# Nanobody variants against a Streptomyces TraR/DksA family transcriptional regulator

Target sequence: MALNTARVGSPEERTGVHQARRRLELEREVRLAQLDALNEAEPTADGVLVSQKNTVRRALIGIDKALARLNDGVYGTCRNCAQPFHAAQLEVRPLTRYCVTCQQRTG

Starting nanobody, numbered sequentially along the chain: QVQLQESGGGLVQAGGSLRLSCVASGRTSGSELRVWFRQAPGKERKFVAAISKRRILYAESVKGRFTISRDNAKNTVHLQMNSLKPEDTAVYYCHSWDIATGNNYWGKGTQVTVSS

Co-folded model of the target and the binder:
Amino acid sequence: MALNTARVGSPEERTGVHQARRRLELEREVRLAQLDALNEAEPTADGVLVSQKNTVRRALIGIDKALARLNDGVYGTCRNCAQPFHAAQLEVRPLTRYCVTCQQRTG
Amino acid sequence: QVQLQESGGGLVQAGGSLRLSCVASGRTSGSELRVWFRQAPGKERKFVAAISKRRILYAESVKGRFTISRDNAKNTVHLQMNSLKPEDTAVYYCHSWDIATGNNYWGKGTQVTVSS
Repeated sequence: MALNTARVGSPEERTGVHQARRRLELEREVRLAQLDALNEAEPTADGVLVSQKNTVRRALIGIDKALARLNDGVYGTCRNCAQPFHAAQLEVRPLTRYCVTCQQRTG
Repeated sequence: QVQLQESGGGLVQAGGSLRLSCVASGRTSGSELRVWFRQAPGKERKFVAAISKRRILYAESVKGRFTISRDNAKNTVHLQMNSLKPEDTAVYYCHSWDIATGNNYWGKGTQVTVSS
């Protein structure tokens, strides 16, 4: 049995975790700046600002959850089955939470 | 609708400086996030710096070398780039996030080339 998987704490994985953390922290600060700008804008009767604020808040929640997973050493793995994602997949979608199989599973 | 125009790109030797400008025209809300991104050939577009009323943000790779500023009277955002390195070579794009509509607006980009 050849379970030669990269573990949390390996030099290569630690380098990738530090890069992912910096990317998520920067994206978090950008989203906070967006929320600041929305909070400074005058309210509109059609609720467009409320909808935009909620979109930004949801993004912030996702980023914070991803940062928490980095702290716990489980970033880059499926939240249901723990299978690791490819690094290239995380470059494109850094907030990916579930693998395709688990995302399709009814529950 | 917002139109963005970048200027100030060019060829410079490593260690040199450039100042980029981005003028916004058209209908604006006045409360907006203005951002510089850059894209090297064959790579994805990456964040450089952002400015809003309350915040100034920089990518780690440019902190201490680049300064973003805003001239509200001219609706212009500047990026002063000092101590330039070959890895700063990219097309630099100005970006504005329209608060009222949630739409994103991009300029056409300006080339910055830093020779060693």

The structures and binding effects described here were all computed predictions, not measurements.

## S31I, L33I, R54K and I99D

The predicted outcome of these mutations was a loss of binding relative to the starting nanobody. They altered all three of its binding loops (CDRs), but neither design had a reliable placement on the target, so contacts could not explain the loss.

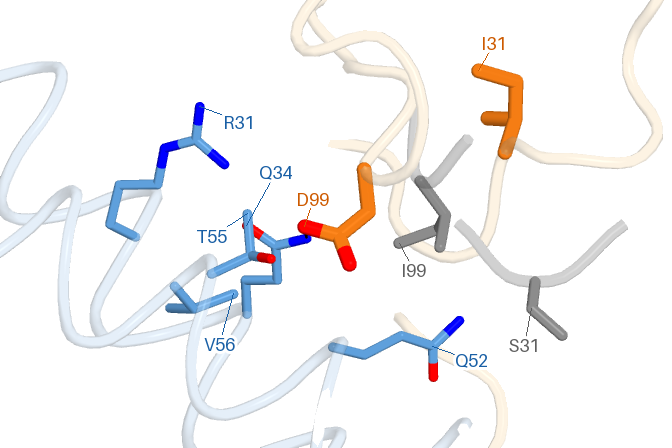
Binder I99D and S31I near target Q34, Q52 and V56, overlaid with old side chains gray, new ones orange and target residues blue. Throughout, dashed lines are the polar contacts of just the one model drawn; the discussion ignores those that don't recur across predictions.

## S31R, L33Y, S52L and I99Y

Following these mutations, the modelled complex showed impaired binding. Each added bulk to a loop, but the binding position remained uncertain, and the starting nanobody stayed the running best.

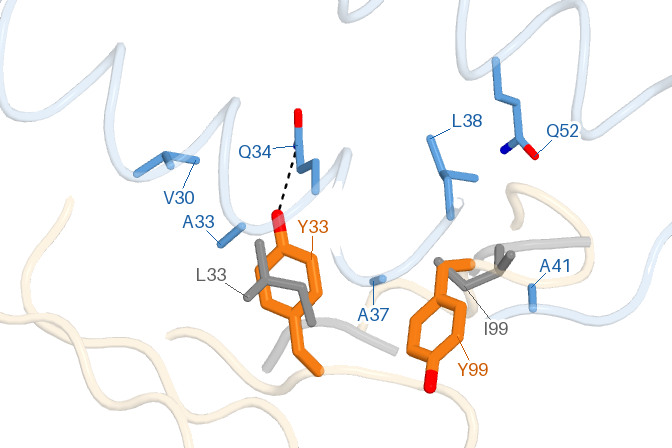
Binder I99Y and L33Y near target Q34, A37 and L38.

## R54Y and I99V

This variant looked, in prediction, like neither a better nor a worse binder than the running best. An aromatic ring in CDR2 and a smaller hydrophobic residue in CDR3 left the placement unresolved, and neither was kept.

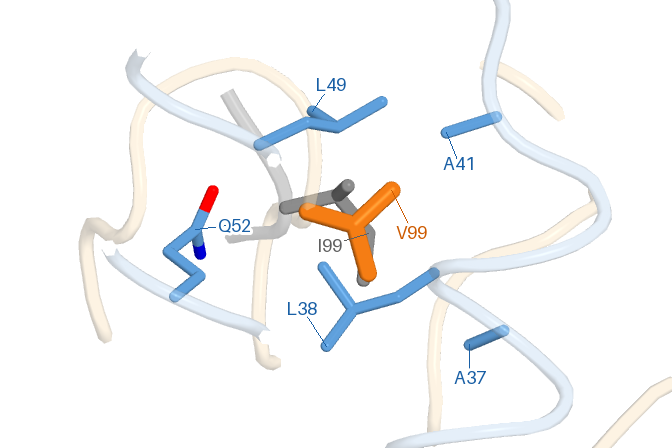
Binder I99V near target A37, L38 and L49.

## L57Y and A100I

Predicted affinity after these mutations stood above that of the running best, and both were carried forward. The nanobody now had a defined position. In CDR2, Y57 rested against target A33 and D36 and hydrogen-bonded to D36, which a leucine side chain cannot do. In CDR3, I100 lay against target L49 while its backbone bonded to target Q52. Either mutation could have driven the gain.

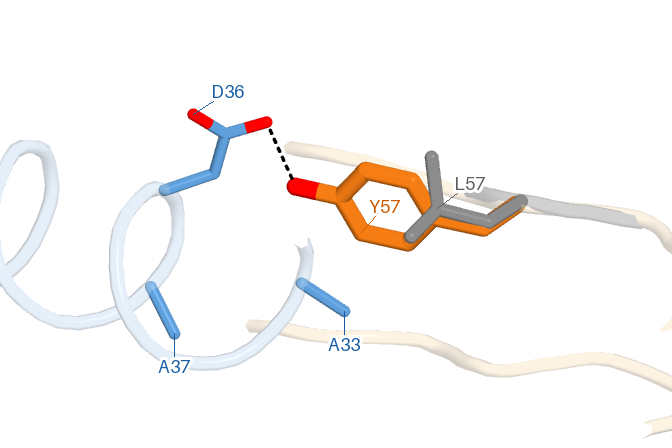
Binder L57Y, overlaid, near target A33 and D36.

## Y57L, T101A and G102S

These mutations severely compromised predicted affinity, and the complex lost its defined arrangement. Binder T101 and G102 had only grazed target Q52. Losing the tyrosine's hydrogen bond to target D36 was a plausible cause, though it was not tested alone.

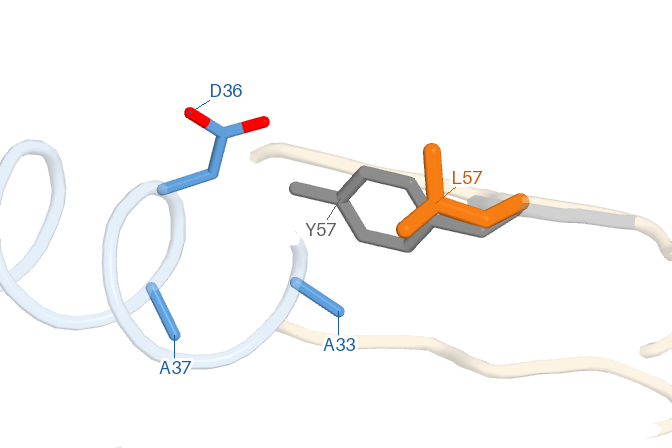
Binder Y57L, overlaid, near target A33 and D36.

## E32T and H95G

All told, this variant was predicted to bind more weakly, and its placement became uncertain. Neither binder E32 in CDR1 nor H95 in CDR3 had touched the target consistently, so direct contacts did not explain the loss.

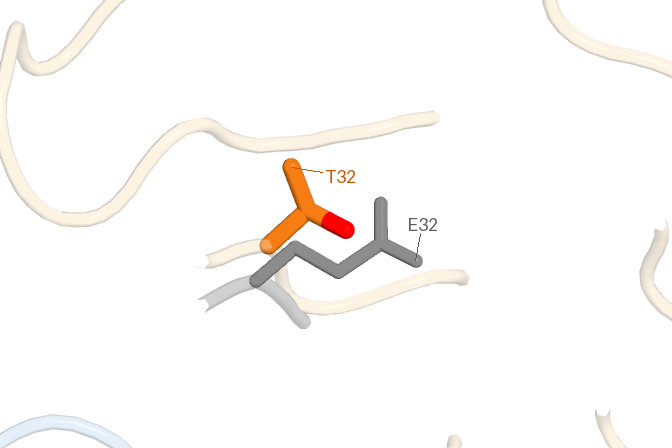
Binder E32T, with no target residue close enough to draw.

## Y57R, I100S and N104Y

The predicted outcome was a large gain in binding, and this variant became the running best. Binder R57 lay along target L32 and A33 and formed a salt bridge with D36, adding charge pairing where tyrosine had offered a neutral hydrogen bond. In CDR3, Y104 bonded to target Q34, where asparagine had made no lasting contact, while S100 gave up the isoleucine's contacts.

Elsewhere, binder I99 gained contact with target L38 and E44 bonded to target Q19, while W97 left target V56. The salt bridge probably helped, but the credit belonged to the set.

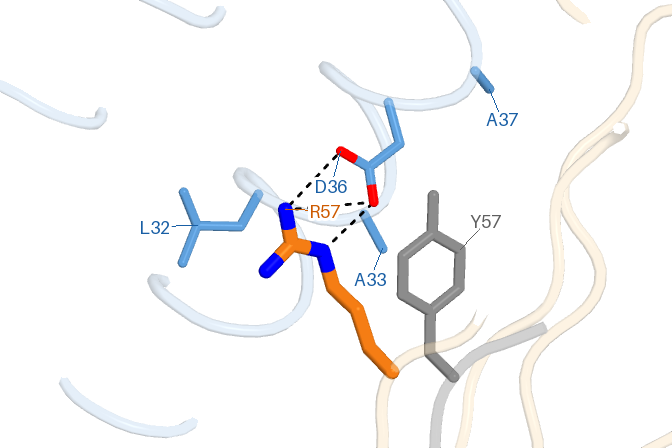
Binder Y57R near target L32, A33 and D36.

## E32T, R54Y, H95G and I99V

Following these mutations, the modelled complex showed improved binding, and all four were carried forward. Binder V99 kept the isoleucine's hold on target A37 and L38 and added L49, a hydrophobic patch suited to valine, though the backbone bond to Q52 disappeared. Y54 preserved the arginine's packing and backbone bond to target E40. T32 just brushed target A37, and G95 made no consistent contact.

Binder S31, L33 and K46 gained contacts with target A41, A37 and L26 respectively, while F37 left target L26 and E44 left target Q19. These mutations had earlier been tried as two pairs without benefit, so their value apparently depended on each other or on the surrounding sequence.

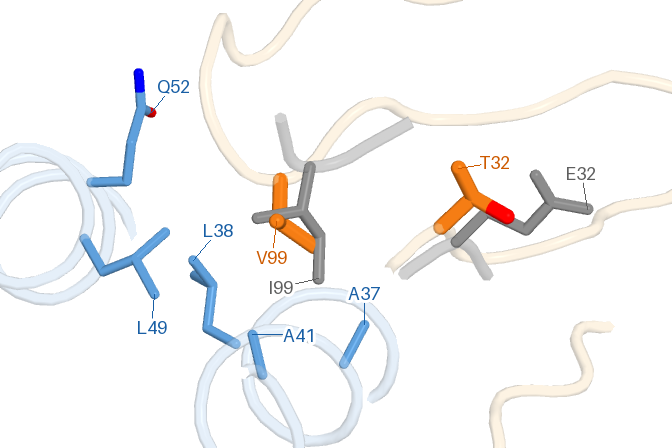
Binder I99V and E32T near target A37, L38 and L49.

## R55D, S100D and Y104S

In prediction, this variant looked like a far worse binder than the running best, with no dependable placement. Binder R55 had rested against target D36, so an aspartate there may have been repelled. The variant also removed the tyrosine that bonded to target Q34 and added a charge where S100's backbone had met target Q52.

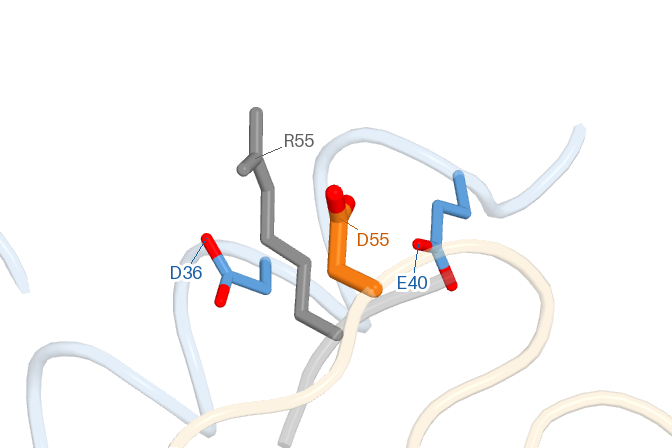
Binder R55D near target D36 and E40.

## L33V and S100N

Predicted affinity after these mutations stood far below that of the running best. In CDR1, L33 had spanned target A33, Q34 and A37, whereas the shorter valine reached only A33. N100 lost the backbone bond to target Q52 and merely skimmed V48, L49 and Q52. New backbone bonds from binder R55 and V99 evidently did not offset the thinner packing, which included lost contacts with target L26, V30 and A41.

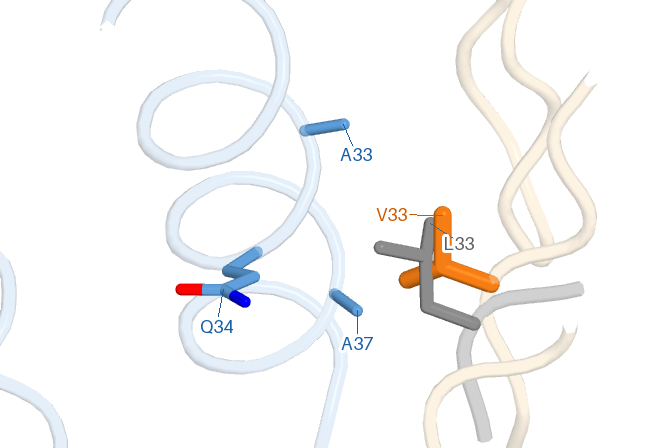
Binder L33V near target A33, Q34 and A37.

## S52R, Y54L, S100K and T101S

These mutations sharply compromised predicted affinity and left the binding position uncertain. Binder S52 in CDR2 had sat against target A37 and hydrogen-bonded to E40, and arginine may have been too large despite its complementary charge. The other mutations replaced residues whose backbones had bonded to target E40 and Q52.

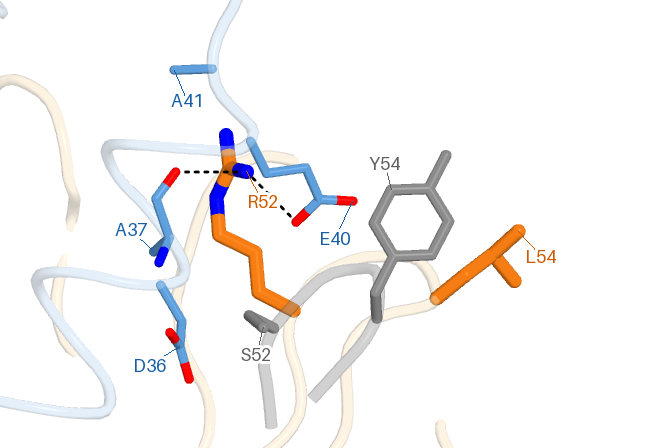
Binder S52R and Y54L near target D36, A37 and E40.

## R57L, A59L, V99D and S100V

All told, this variant was predicted to bind much more weakly, with no clear placement. R57L removed the salt bridge to target D36, and V99D put a charge where valine had met target A37, L38 and L49. Either could have been costly. Binder A59 had only grazed target L26, and S100 had bonded to Q52 through its backbone.

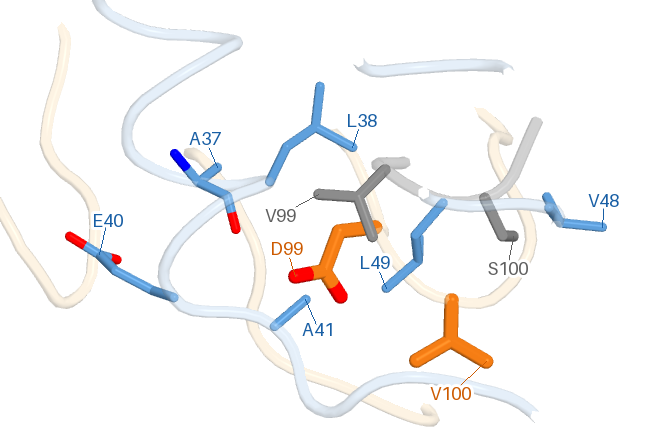
Binder V99D and S100V, overlaid, near target A37, L38 and L49.

## S52R and Y104L

The predicted outcome was a large loss of binding, and the model could no longer place the nanobody reliably. Arginine again replaced the compact serine beside target A37 and E40. Leucine could not reproduce Y104's hydrogen bond to target Q34, so the cause remained ambiguous.

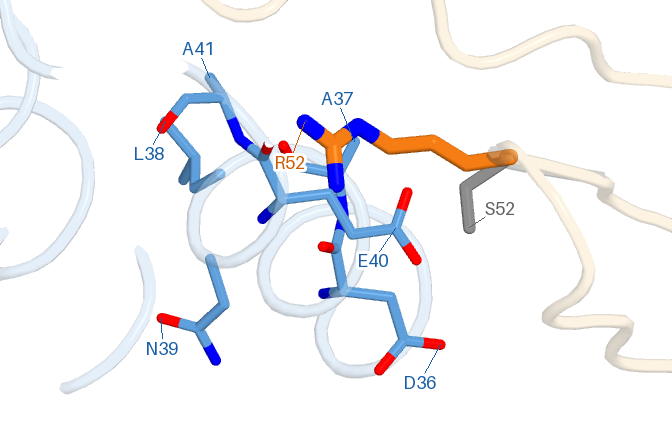
Binder S52R, overlaid, near target A37 and E40.

## S31G, S52R, R55Q and Y104V

Following these mutations, the modelled complex showed badly impaired binding and no settled arrangement. Besides repeating S52R, the variant removed a side chain touching target A41, a positive charge beside target D36 and the hydroxyl group of Y104, which had bonded to target Q34. Their separate effects could not be resolved.

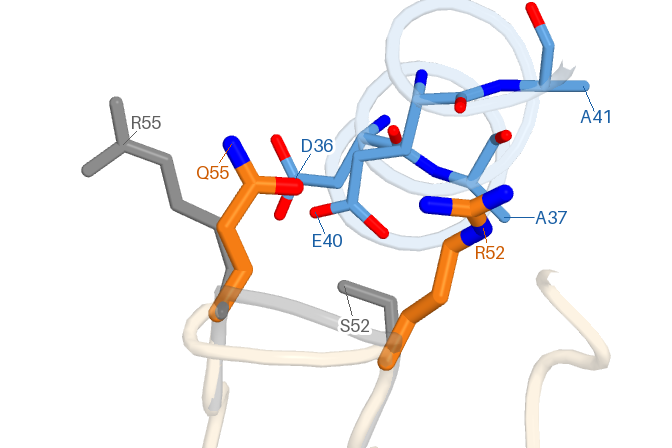
Binder S52R and R55Q, overlaid, near target D36, A37 and E40.

## S52G, Y54R, W97E and S100I

This variant looked, in prediction, like a far worse binder than the running best, and its position was uncertain. In CDR3, W97E swapped a broad ring lying on target Q34 and L38 for a charge. Glycine at binder position 52 lacked serine's hydroxyl, suggesting that bonding to target E40 might matter as well as small size. Y54R and S100I restored residues from earlier running bests.

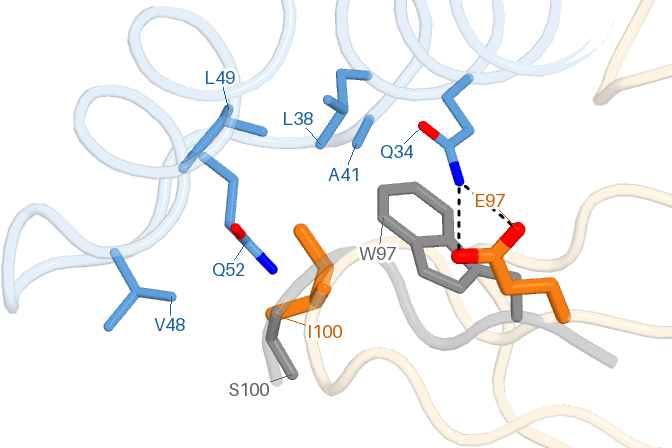
Binder S100I and W97E near target Q34, L38, L49 and Q52.

## S52I, R55Y, R57L and W97Q

Predicted affinity after these mutations stood far below that of the running best. The variant removed both arginines beside target D36, the serine bonding to target E40 and the tryptophan covering target L38. Like every design with leucine at binder position 57, it lacked a trustworthy placement.

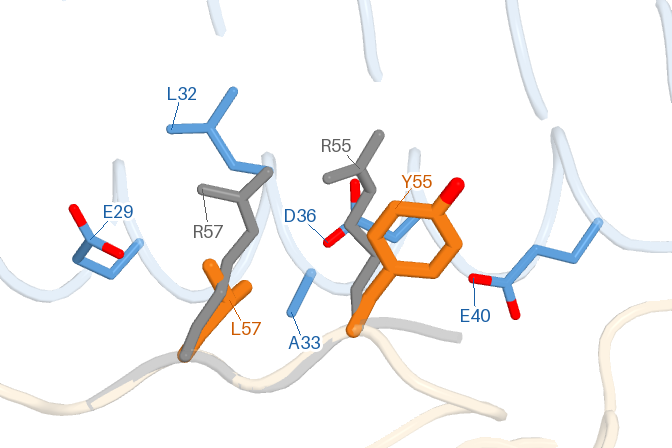
Binder R57L and R55Y, overlaid, near target L32, A33 and D36.

## L33F and Y54R

These mutations greatly compromised predicted affinity. Yet binder F33 still touched target A33, Q34 and A37, and R54 kept the tyrosine's contacts with target E40. Binder K46, F47 and S52 lost packing, while F37, K53 and W97 gained some. The larger ring may have shifted the fit, but the contacts did not clearly explain so large a loss.

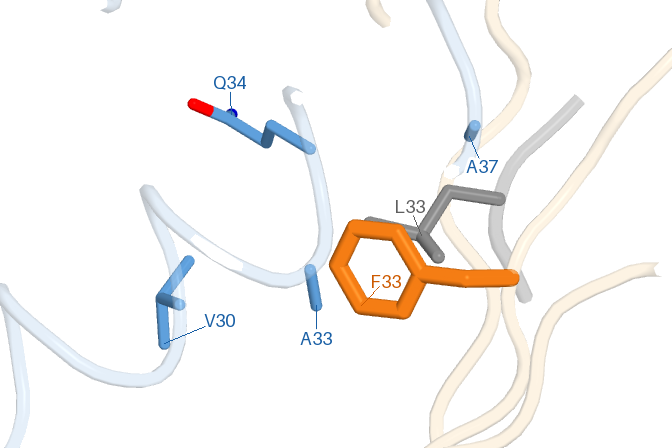
Binder L33F near target A33, Q34 and A37.

## W97E and S100I

All told, this variant was predicted to bind much more weakly. Binder E97 hydrogen-bonded to target Q34 but lost the tryptophan's packing on Q34 and L38. I100 kept the backbone bond to target Q52 and touched L49, while V99 left L49 and binder T101 and Y104 lost their hydrogen bonds. Since I100 had appeared in an earlier improvement, W97E was the likelier cause, though it was not isolated.

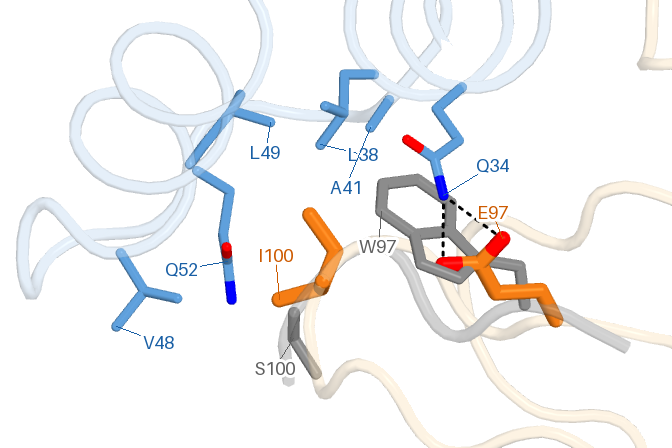
Binder S100I and W97E near target Q34, L38, L49 and Q52.

## A50M and Y54V

The predicted outcome was a large loss of binding. In CDR2, M50 pressed against target E29, V30 and A33, where alanine had only brushed A33. V54 lost the tyrosine's contacts with target E40 and just skimmed D36. Binder T32 and K53 picked up contacts with E40, but S31, L33 and K46 lost packing, suggesting that the added bulk or the missing ring disturbed the wider fit.

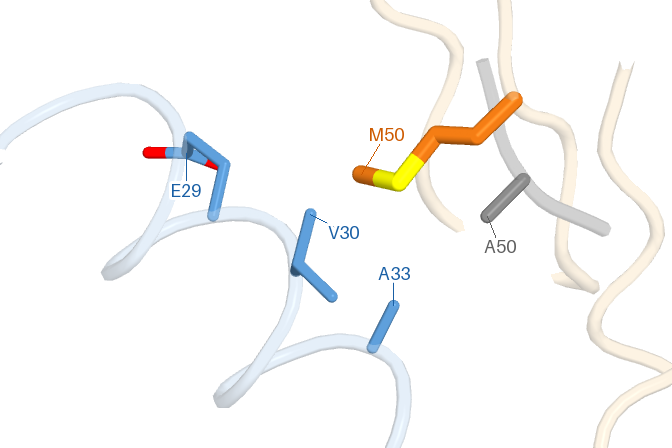
Binder A50M near target E29, V30 and A33.

## What the predictions favored

The best design came from the E32T, R54Y, H95G and I99V variant, also carried R57, S100 and Y104, and was predicted to bind far better than the start.

Final sequence: QVQLQESGGGLVQAGGSLRLSCVASGRTSGSTLRVWFRQAPGKERKFVAAISKYRIRYAESVKGRFTISRDNAKNTVHLQMNSLKPEDTAVYYCGSWDVSTGNYYWGKGTQVTVSS

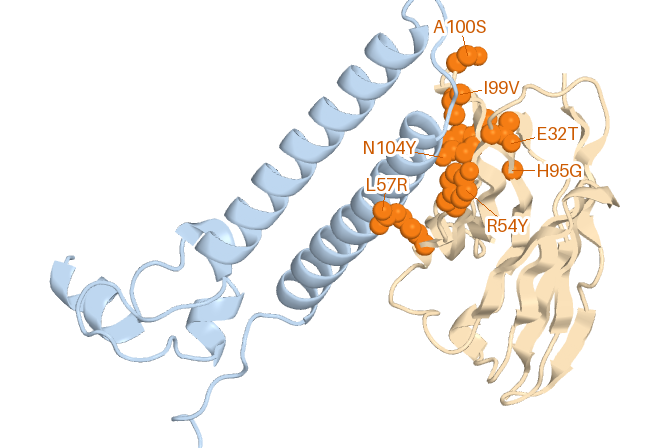
The final complex, with the target pale blue, the binder pale orange and side chains that differ from the start as orange spheres.

The predictions favored a binder lying along the target's helical surface from R23 to Q52, though no mutation was tested alone. Target D36 and E40 suited positive or hydrogen-bonding partners in CDR2: R57 for the salt bridge, R55 alongside, a small S52 with its hydroxyl, and backbone bonds from K53 and Y54.

Target A33, A37, L38 and L49 suited well-fitted hydrophobic side chains, supplied by binder L33, W97 and V99. Binder Y104 bonded to target Q34, and the backbones of S100 and T101 held target Q52. Framework residues F37, K46 and F47 covered target L26, E29 and V30, while E44 paired with target R23.

The predictions argued against variants with acidic residues at binder positions 55, 97 or 99, leucine at 57, any tested replacement of S52 or Y104, or a smaller or larger residue at 33. Extra contacts at one position did not ensure better predicted binding when others were lost.